Scientist: The target is an OspC family type III secretion effector from Enterobacteriaceae: DKKIACHALIFSIAHAKDDIAFYILSKFNFSKEDIVEMDKMGKNMYYDMYDIEYLLSRKNASHKILEYFINQKLVDVNNKFKKVNRGETMLDNAVKYNNIEMIELLLKYGAASKKIE

The starting antibody Fv is: VH: EVQLQQSGAELVRPGALVKLSCKASGFTLIYYQMHWVKQRPEQGLELIGWILPLRGKAIYDPKFQDKASITADTSSNTAYLQLSSLTSEDTAVYYCARLQGSYLGYWGQGTTLTVSS VL: DIKMTQSPSSMSASLGESVTITCKASRDVEIYVSWYQQKPWKSPKTLIYYTKNLKDGVPSRFSGSGSGQDYSLTISSLESDDTATYYCLQGKSDLGTFGSGTKLELK

In silico complex, binder last:
Amino acid sequence: DKKIACHALIFSIAHAKDDIAFYILSKFNFSKEDIVEMDKMGKNMYYDMYDIEYLLSRKNASHKILEYFINQKLVDVNNKFKKVNRGETMLDNAVKYNNIEMIELLLKYGAASKKIE
Amino acid sequence: EVQLQQSGAELVRPGALVKLSCKASGFTLIYYQMHWVKQRPEQGLELIGWILPLRGKAIYDPKFQDKASITADTSSNTAYLQLSSLTSEDTAVYYCARLQGSYLGYWGQGTTLTVSS
Amino acid sequence: DIKMTQSPSSMSASLGESVTITCKASRDVEIYVSWYQQKPWKSPKTLIYYTKNLKDGVPSRFSGSGSGQDYSLTISSLESDDTATYYCLQGKSDLGTFGSGTKLELK
Repeated sequence: DKKIACHALIFSIAHAKDDIAFYILSKFNFSKEDIVEMDKMGKNMYYDMYDIEYLLSRKNASHKILEYFINQKLVDVNNKFKKVNRGETMLDNAVKYNNIEMIELLLKYGAASKKIE
Repeated sequence: EVQLQQSGAELVRPGALVKLSCKASGFTLIYYQMHWVKQRPEQGLELIGWILPLRGKAIYDPKFQDKASITADTSSNTAYLQLSSLTSEDTAVYYCARLQGSYLGYWGQGTTLTVSS
Repeated sequence: DIKMTQSPSSMSASLGESVTITCKASRDVEIYVSWYQQKPWKSPKTLIYYTKNLKDGVPSRFSGSGSGQDYSLTISSLESDDTATYYCLQGKSDLGTFGSGTKLELK
């Protein structure tokens, strides 16, 4: 049940459906581990290629959903992608898409302008 | 501009019940953890607990589980701290604060509660 | 839950000196440490978030560092306005935990 809800949440994030995403978030208590476990299992074949961080920061992504995820510690601001665009960060994505509001949000939450590895 | 306006000072008798308020402006309360912090005279800061109004359930430090009740009214954009069975140990300044990621980024001005015979 | 052991509890220092306040967490708290300044009769003011990031409007003479379990706040070139009590907070767990505070006075 929670796994089905997590699939729906990821789909809602990918399509920037704020209403649906926040409805799901109001009904289920997702941990960071829940998000990570779903990602590892590959049960959502639709999003098997993308880190959740990528989906939260791609073109037309919702800054409201991203801010909620940061505040609930469901993502770390500076995590590097492990799948598509490996090694990049959400800030790199926001810059790539010229998403000024998201750039400002990420910087407010401590995103580093240069990745270090 | 994010602001948290707290209710005025309270002078109450032992055994009474008091409800303190924290009105938010500049943001929609429902999406943020609203924290309550206690500070006794010349003492440090103690977290009482917090509420995430989107999910409607408060989280408490065990020390305050039987003393405090944290609620929110999203229609008035206001968080509340109710304290019951008041004793002199409850004499303190109470702050509300909004969580920003993992830190308390915005603070109310504080409400002084004095419990006196 | 995670205990934050803050030291020293109080200190005196002269104008222009540099002081360091430390917090030790009982467990790894990653980047999730913040620092607050509180002056008498005022609400706390956020100085540093995510270990080392200065909040807007905070002078660059304030700096934070640390990782794992050991975190510090350094105030360089002390000014009289820095007389205050300083607190650390870990924000990793569901319930954050404050350090006990450090009262700083200038001689």

What is the site like?

Colleague: It combines helical residues, including Phe22, Leu25, Glu67, Tyr68, Asn71 and Tyr109, with strand residues Phe28 and Asn29 and loop residues such as Lys73, Asp76 and Gly110. HC and LC mark the antibody's heavy and light chains, each numbered sequentially. All structures and binding effects here come from computation, and only experiments could confirm them.

Scientist: What does HC G101R do in CDR-H3?

Colleague: The starting design has no reliable placement on the target, so the glycine's contacts are unknown. The mutant ranks worse. It also lacks a dependable pose, leaving the result unexplained.

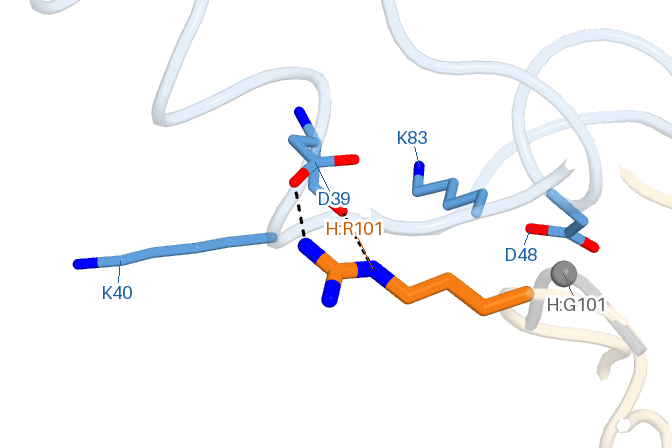
HC G101R near target Asp39, Lys40 and Asp48, with the old binder overlaid on the new pose, the old side chain gray, the new orange and target residues blue. Dashes in these pictures mark polar contacts in a single prediction; the text goes by what most predictions agree on, which may be fewer bonds.

Scientist: And HC R55H, in CDR-H2?

Colleague: The arginine's partners are equally unknown. Predicted binding is weaker with histidine, and the antibody's position stays uncertain.

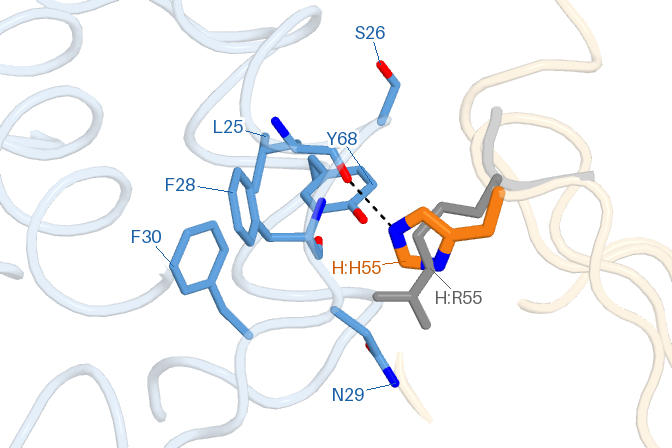
HC R55H near target Leu25, Phe28 and Asn29.

Scientist: What about HC L54D next door?

Colleague: This puts a negative charge in place of a leucine with no assignable contacts. It comes out behind in the prediction, without a trustworthy structure to show why.

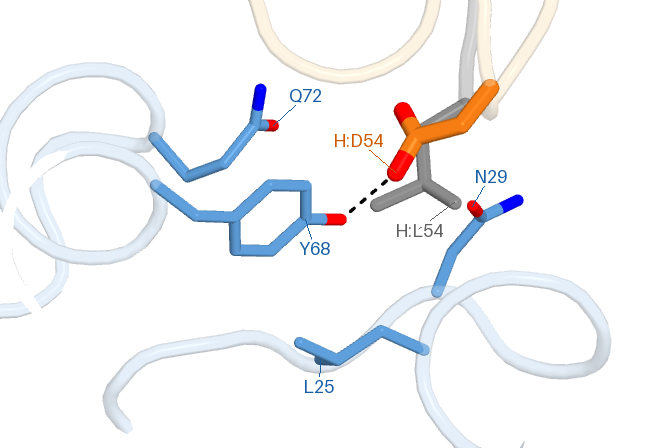
HC L54D near target Leu25, Asn29 and Tyr68, with the old binder overlaid on the new pose.

Scientist: How does HC L52Y fare in the same loop?

Colleague: That leucine cannot be placed against the target either. Tyrosine is predicted to weaken binding, and no clear pose emerges.

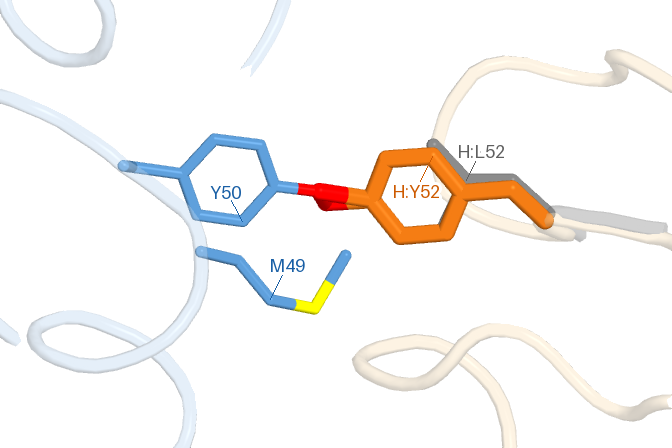
HC L52Y near target Met49 and Tyr50, with the old binder overlaid on the new pose.

Scientist: And LC N53Y, in CDR-L2?

Colleague: The asparagine has no established partner. This mutant ranks worse than the start, with its docking still unresolved.

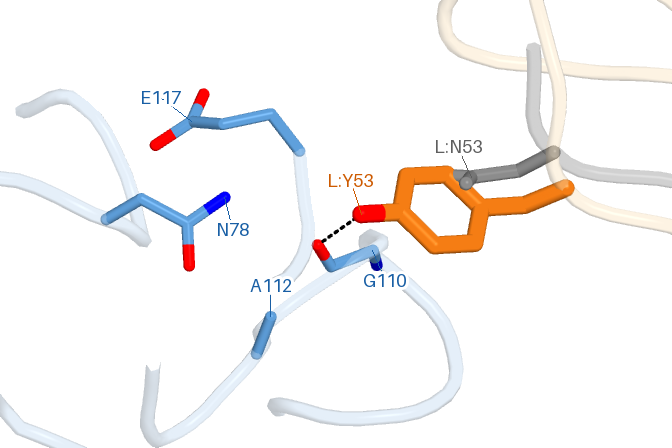
LC N53Y near target Asn78, Gly110 and Ala112.

Scientist: What happens with HC L54Y?

Colleague: A larger, aromatic side chain replaces the leucine, whose contacts remain unknown. Predicted binding is weaker, and the model is too uncertain to interpret.

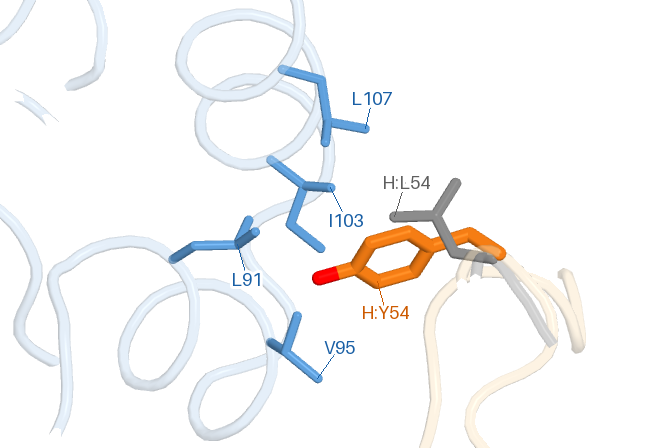
HC L54Y near target Leu91, Val95 and Ile103, with the old binder overlaid on the new pose.

Scientist: What about HC R55Q?

Colleague: The arginine, still without known partners, becomes a neutral amide. This ranks better and becomes the incumbent, the design that further replacements build on. There is now a credible pose, with HC Gln55 hydrogen-bonding to the backbone of target Leu25 and Phe28. Since histidine does not help, the amide's geometry probably matters beyond simply removing the charge.

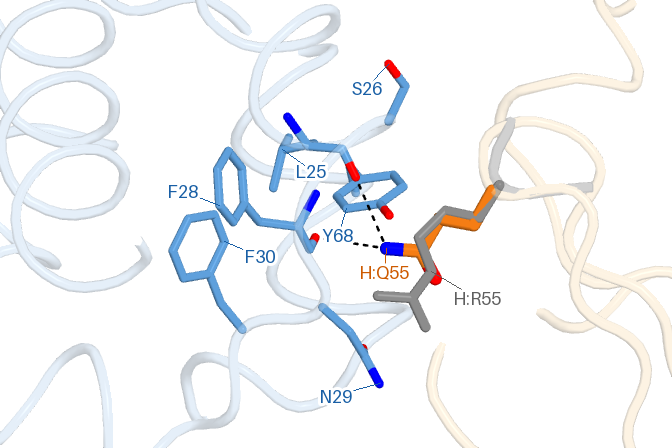
HC R55Q near target Leu25, Ser26, Phe28 and Asn29.

Scientist: How about HC Y31I/L52Q?

Colleague: HC Tyr31, in CDR-H1, rests against target Phe22, and HC Leu52 against target Tyr68. The pair ranks about the same and is not kept. HC Ile31 meets target Lys64, Glu67 and Tyr68, its backbone bonding to Asn71, while HC Gln52 touches target Tyr68 and Gln72. HC Ile30 takes over target Phe22, but LC Gly91 loses its backbone hydrogen bond to target Lys73. Gains and losses may cancel.

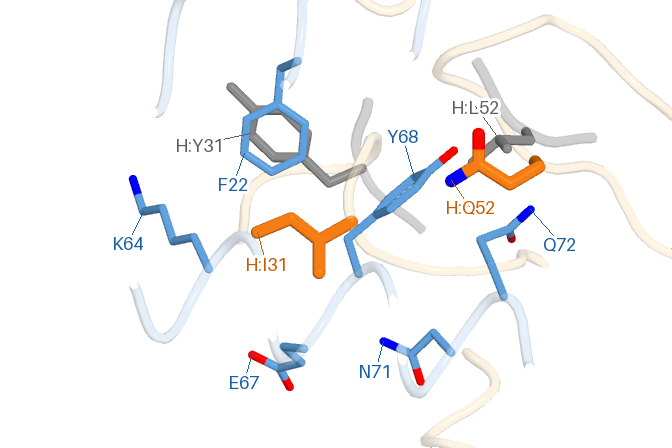
HC Y31I/L52Q near target Phe22, Glu67, Tyr68 and Gln72.

Scientist: What does HC Y32F do?

Colleague: The tyrosine lies against target Glu67 and hydrogen-bonds to it. Predicted binding is essentially unchanged, so the incumbent stays. Phenylalanine keeps the packing without the bond, suggesting that the hydroxyl adds little.

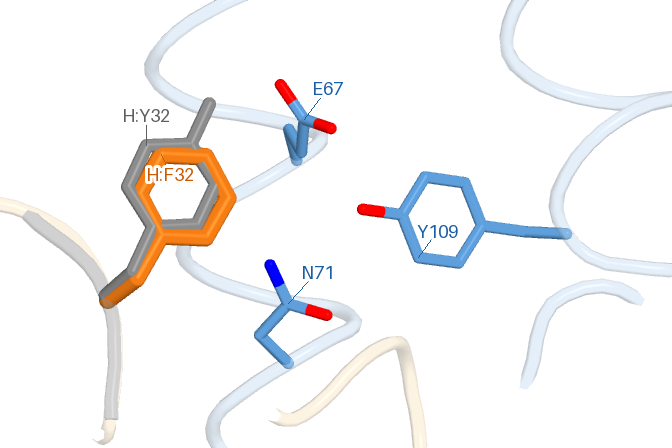
HC Y32F near target Glu67, Asn71 and Tyr109.

Scientist: And HC Q33R/Y103F?

Colleague: HC Gln33 hydrogen-bonds to target Gln72, while HC Tyr103, in CDR-H3, grazes target Lys108. The mutant comes out about level and is set aside. HC Arg33 keeps the bond but sits near the positive target Lys73, and HC Phe103 has no lasting contact. Repulsion may offset new contacts from HC Leu52 to target Gln72 and from LC Ser93 to target Lys73.

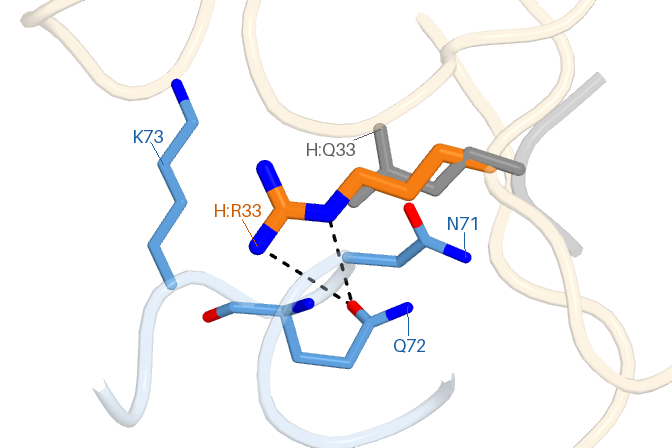
HC Q33R near target Asn71, Gln72 and Lys73.

Scientist: What about HC L99I, in CDR-H3?

Colleague: The leucine only brushes target Asn71. Isoleucine is predicted to strengthen binding and is carried forward. It settles against that asparagine, while HC Arg98 gains a salt bridge to target Glu67 and HC Gln55 meets target Ser26, although LC Tyr50 leaves target Gly110. Branching nearer the backbone may seat the loop more snugly.

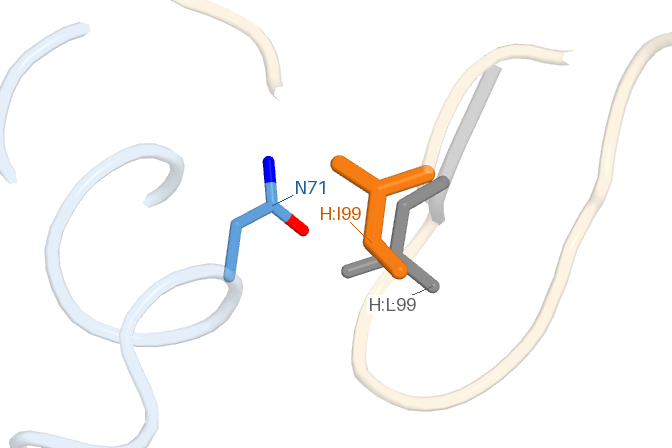
HC L99I near target Asn71.

Scientist: How does HC L29I/Y32F fare?

Colleague: In CDR-H1, HC Leu29 has no persistent target contact, and HC Tyr32 still touches and hydrogen-bonds to target Glu67. The pair comes out ahead in the prediction and becomes the incumbent. HC Ile29 gains no steady partner, and HC Phe32 retains only the packing, so contacts do not explain the gain. HC Y32F alone is neutral in an earlier background, which hints at loop shaping by the isoleucine, but no mutant isolates that.

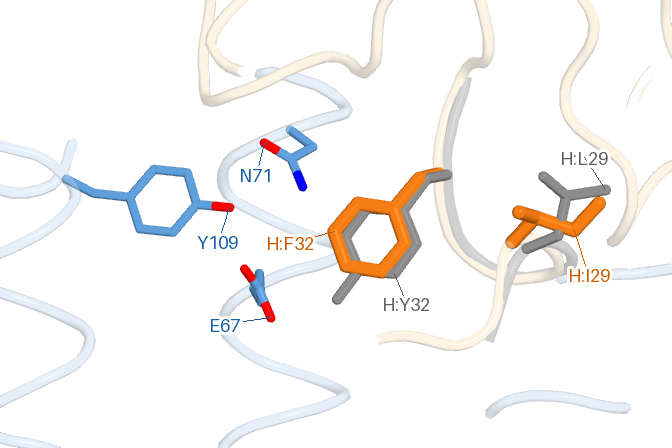
HC L29I/Y32F near target Glu67, Asn71 and Tyr109.

Scientist: And HC Y31R/L52I?

Colleague: The old tyrosine and leucine cover target Phe22 and Tyr68, respectively. Predicted binding is far weaker, and the pose is no longer reliable. Disturbed packing against those aromatic rings is a plausible cause, though neither replacement can be blamed individually.

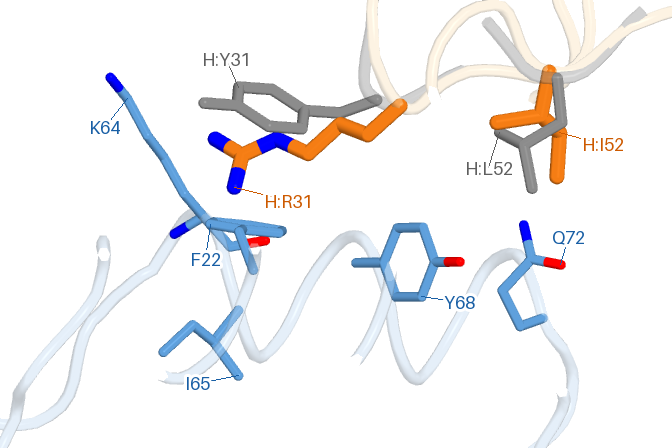
HC Y31R/L52I overlaid on the earlier pose, near target Phe22, Lys64 and Tyr68.

Scientist: What happens with HC Y103S?

Colleague: In the incumbent, this tyrosine makes no consistent target contact. The mutant ranks better and is kept. Serine has no steady partner either, but LC Tyr32 gains a hydrogen bond to target Asp76, and framework residue LC Tyr49 meets target Tyr109 and bonds to the backbone of target Gly110. Removing a bulky ring, which phenylalanine preserves, may let the light chain approach.

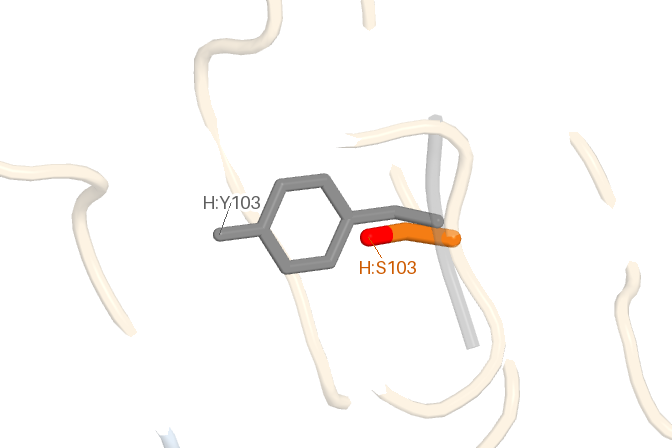
HC Y103S, with no target residue close enough to be drawn.

Scientist: What about HC F32L?

Colleague: The phenylalanine leans on target Glu67. Leucine comes out behind in the prediction. It keeps that contact, and HC Gln33 gains a hydrogen bond to target Gln72, but LC Tyr32 loses its bond to target Asp76. A flat ring may support the overall orientation better.

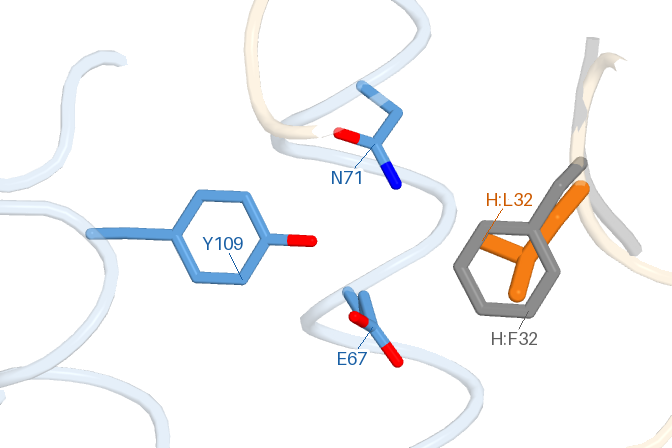
HC F32L near target Glu67, Asn71 and Tyr109.

Scientist: And HC L54V?

Colleague: The leucine now nestles against target Leu25, Ser26 and Tyr68. Valine ranks worse. It keeps the latter two contacts but misses target Leu25, probably because it is too short.

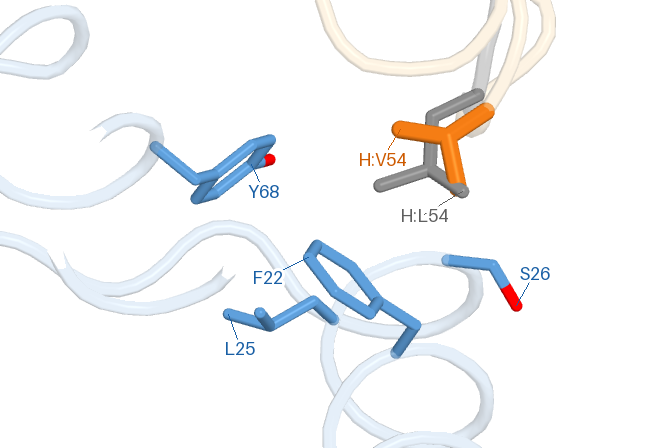
HC L54V near target Leu25, Ser26 and Tyr68.

Scientist: What does HC L54Y do in this incumbent?

Colleague: It replaces the same leucine against target Leu25, Ser26 and Tyr68. The replacement is predicted to weaken binding greatly, and no dependable pose remains. The ring may be too bulky for that space.

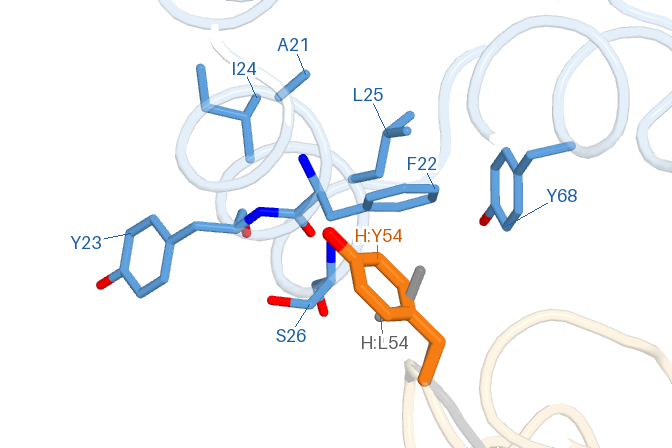
HC L54Y overlaid on the earlier pose, near target Phe22, Leu25, Ser26 and Tyr68.

Scientist: Which design is best overall?

Colleague: The one carrying HC L29I/Y32F/R55Q/L99I/Y103S, which ranks far better than the start and has a confidently modelled interface: VH: EVQLQQSGAELVRPGALVKLSCKASGFTIIYFQMHWVKQRPEQGLELIGWILPLQGKAIYDPKFQDKASITADTSSNTAYLQLSSLTSEDTAVYYCARIQGSSLGYWGQGTTLTVSS VL: DIKMTQSPSSMSASLGESVTITCKASRDVEIYVSWYQQKPWKSPKTLIYYTKNLKDGVPSRFSGSGSGQDYSLTISSLESDDTATYYCLQGKSDLGTFGSGTKLELK

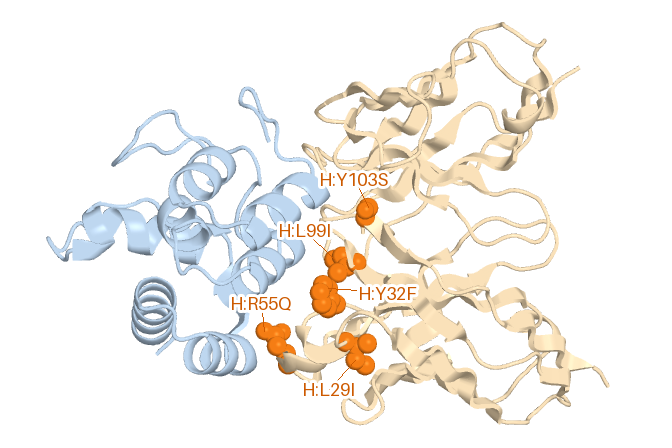
The whole final complex, with the target pale blue, the binder pale orange and side chains that differ from the start as orange spheres.

Scientist: So what does this target want from a binder?

Colleague: In CDR-H2, the predictions favor a neutral amide at HC 55, bonding to target Asn29 and the backbone of Leu25 and Phe28. Beside it they favor leucine at HC 54, spanning target Leu25, Ser26 and Tyr68. HC Tyr31 and HC Leu52 cover target Phe22 and Tyr68, although an isoleucine and glutamine pair ranks similarly.

Target Glu67 is best met by an aromatic ring at HC 32 and a salt bridge from HC Arg98, and target Asn71 by HC Ile99 and the backbone of HC Gly101. A small residue at HC 103 appears to help LC Tyr32 and LC Tyr49 reach target Asp76, Tyr109 and Gly110. The predictions argue against shortening or enlarging HC Leu54, removing the ring at HC 32, and combining HC Arg31 with HC Ile52.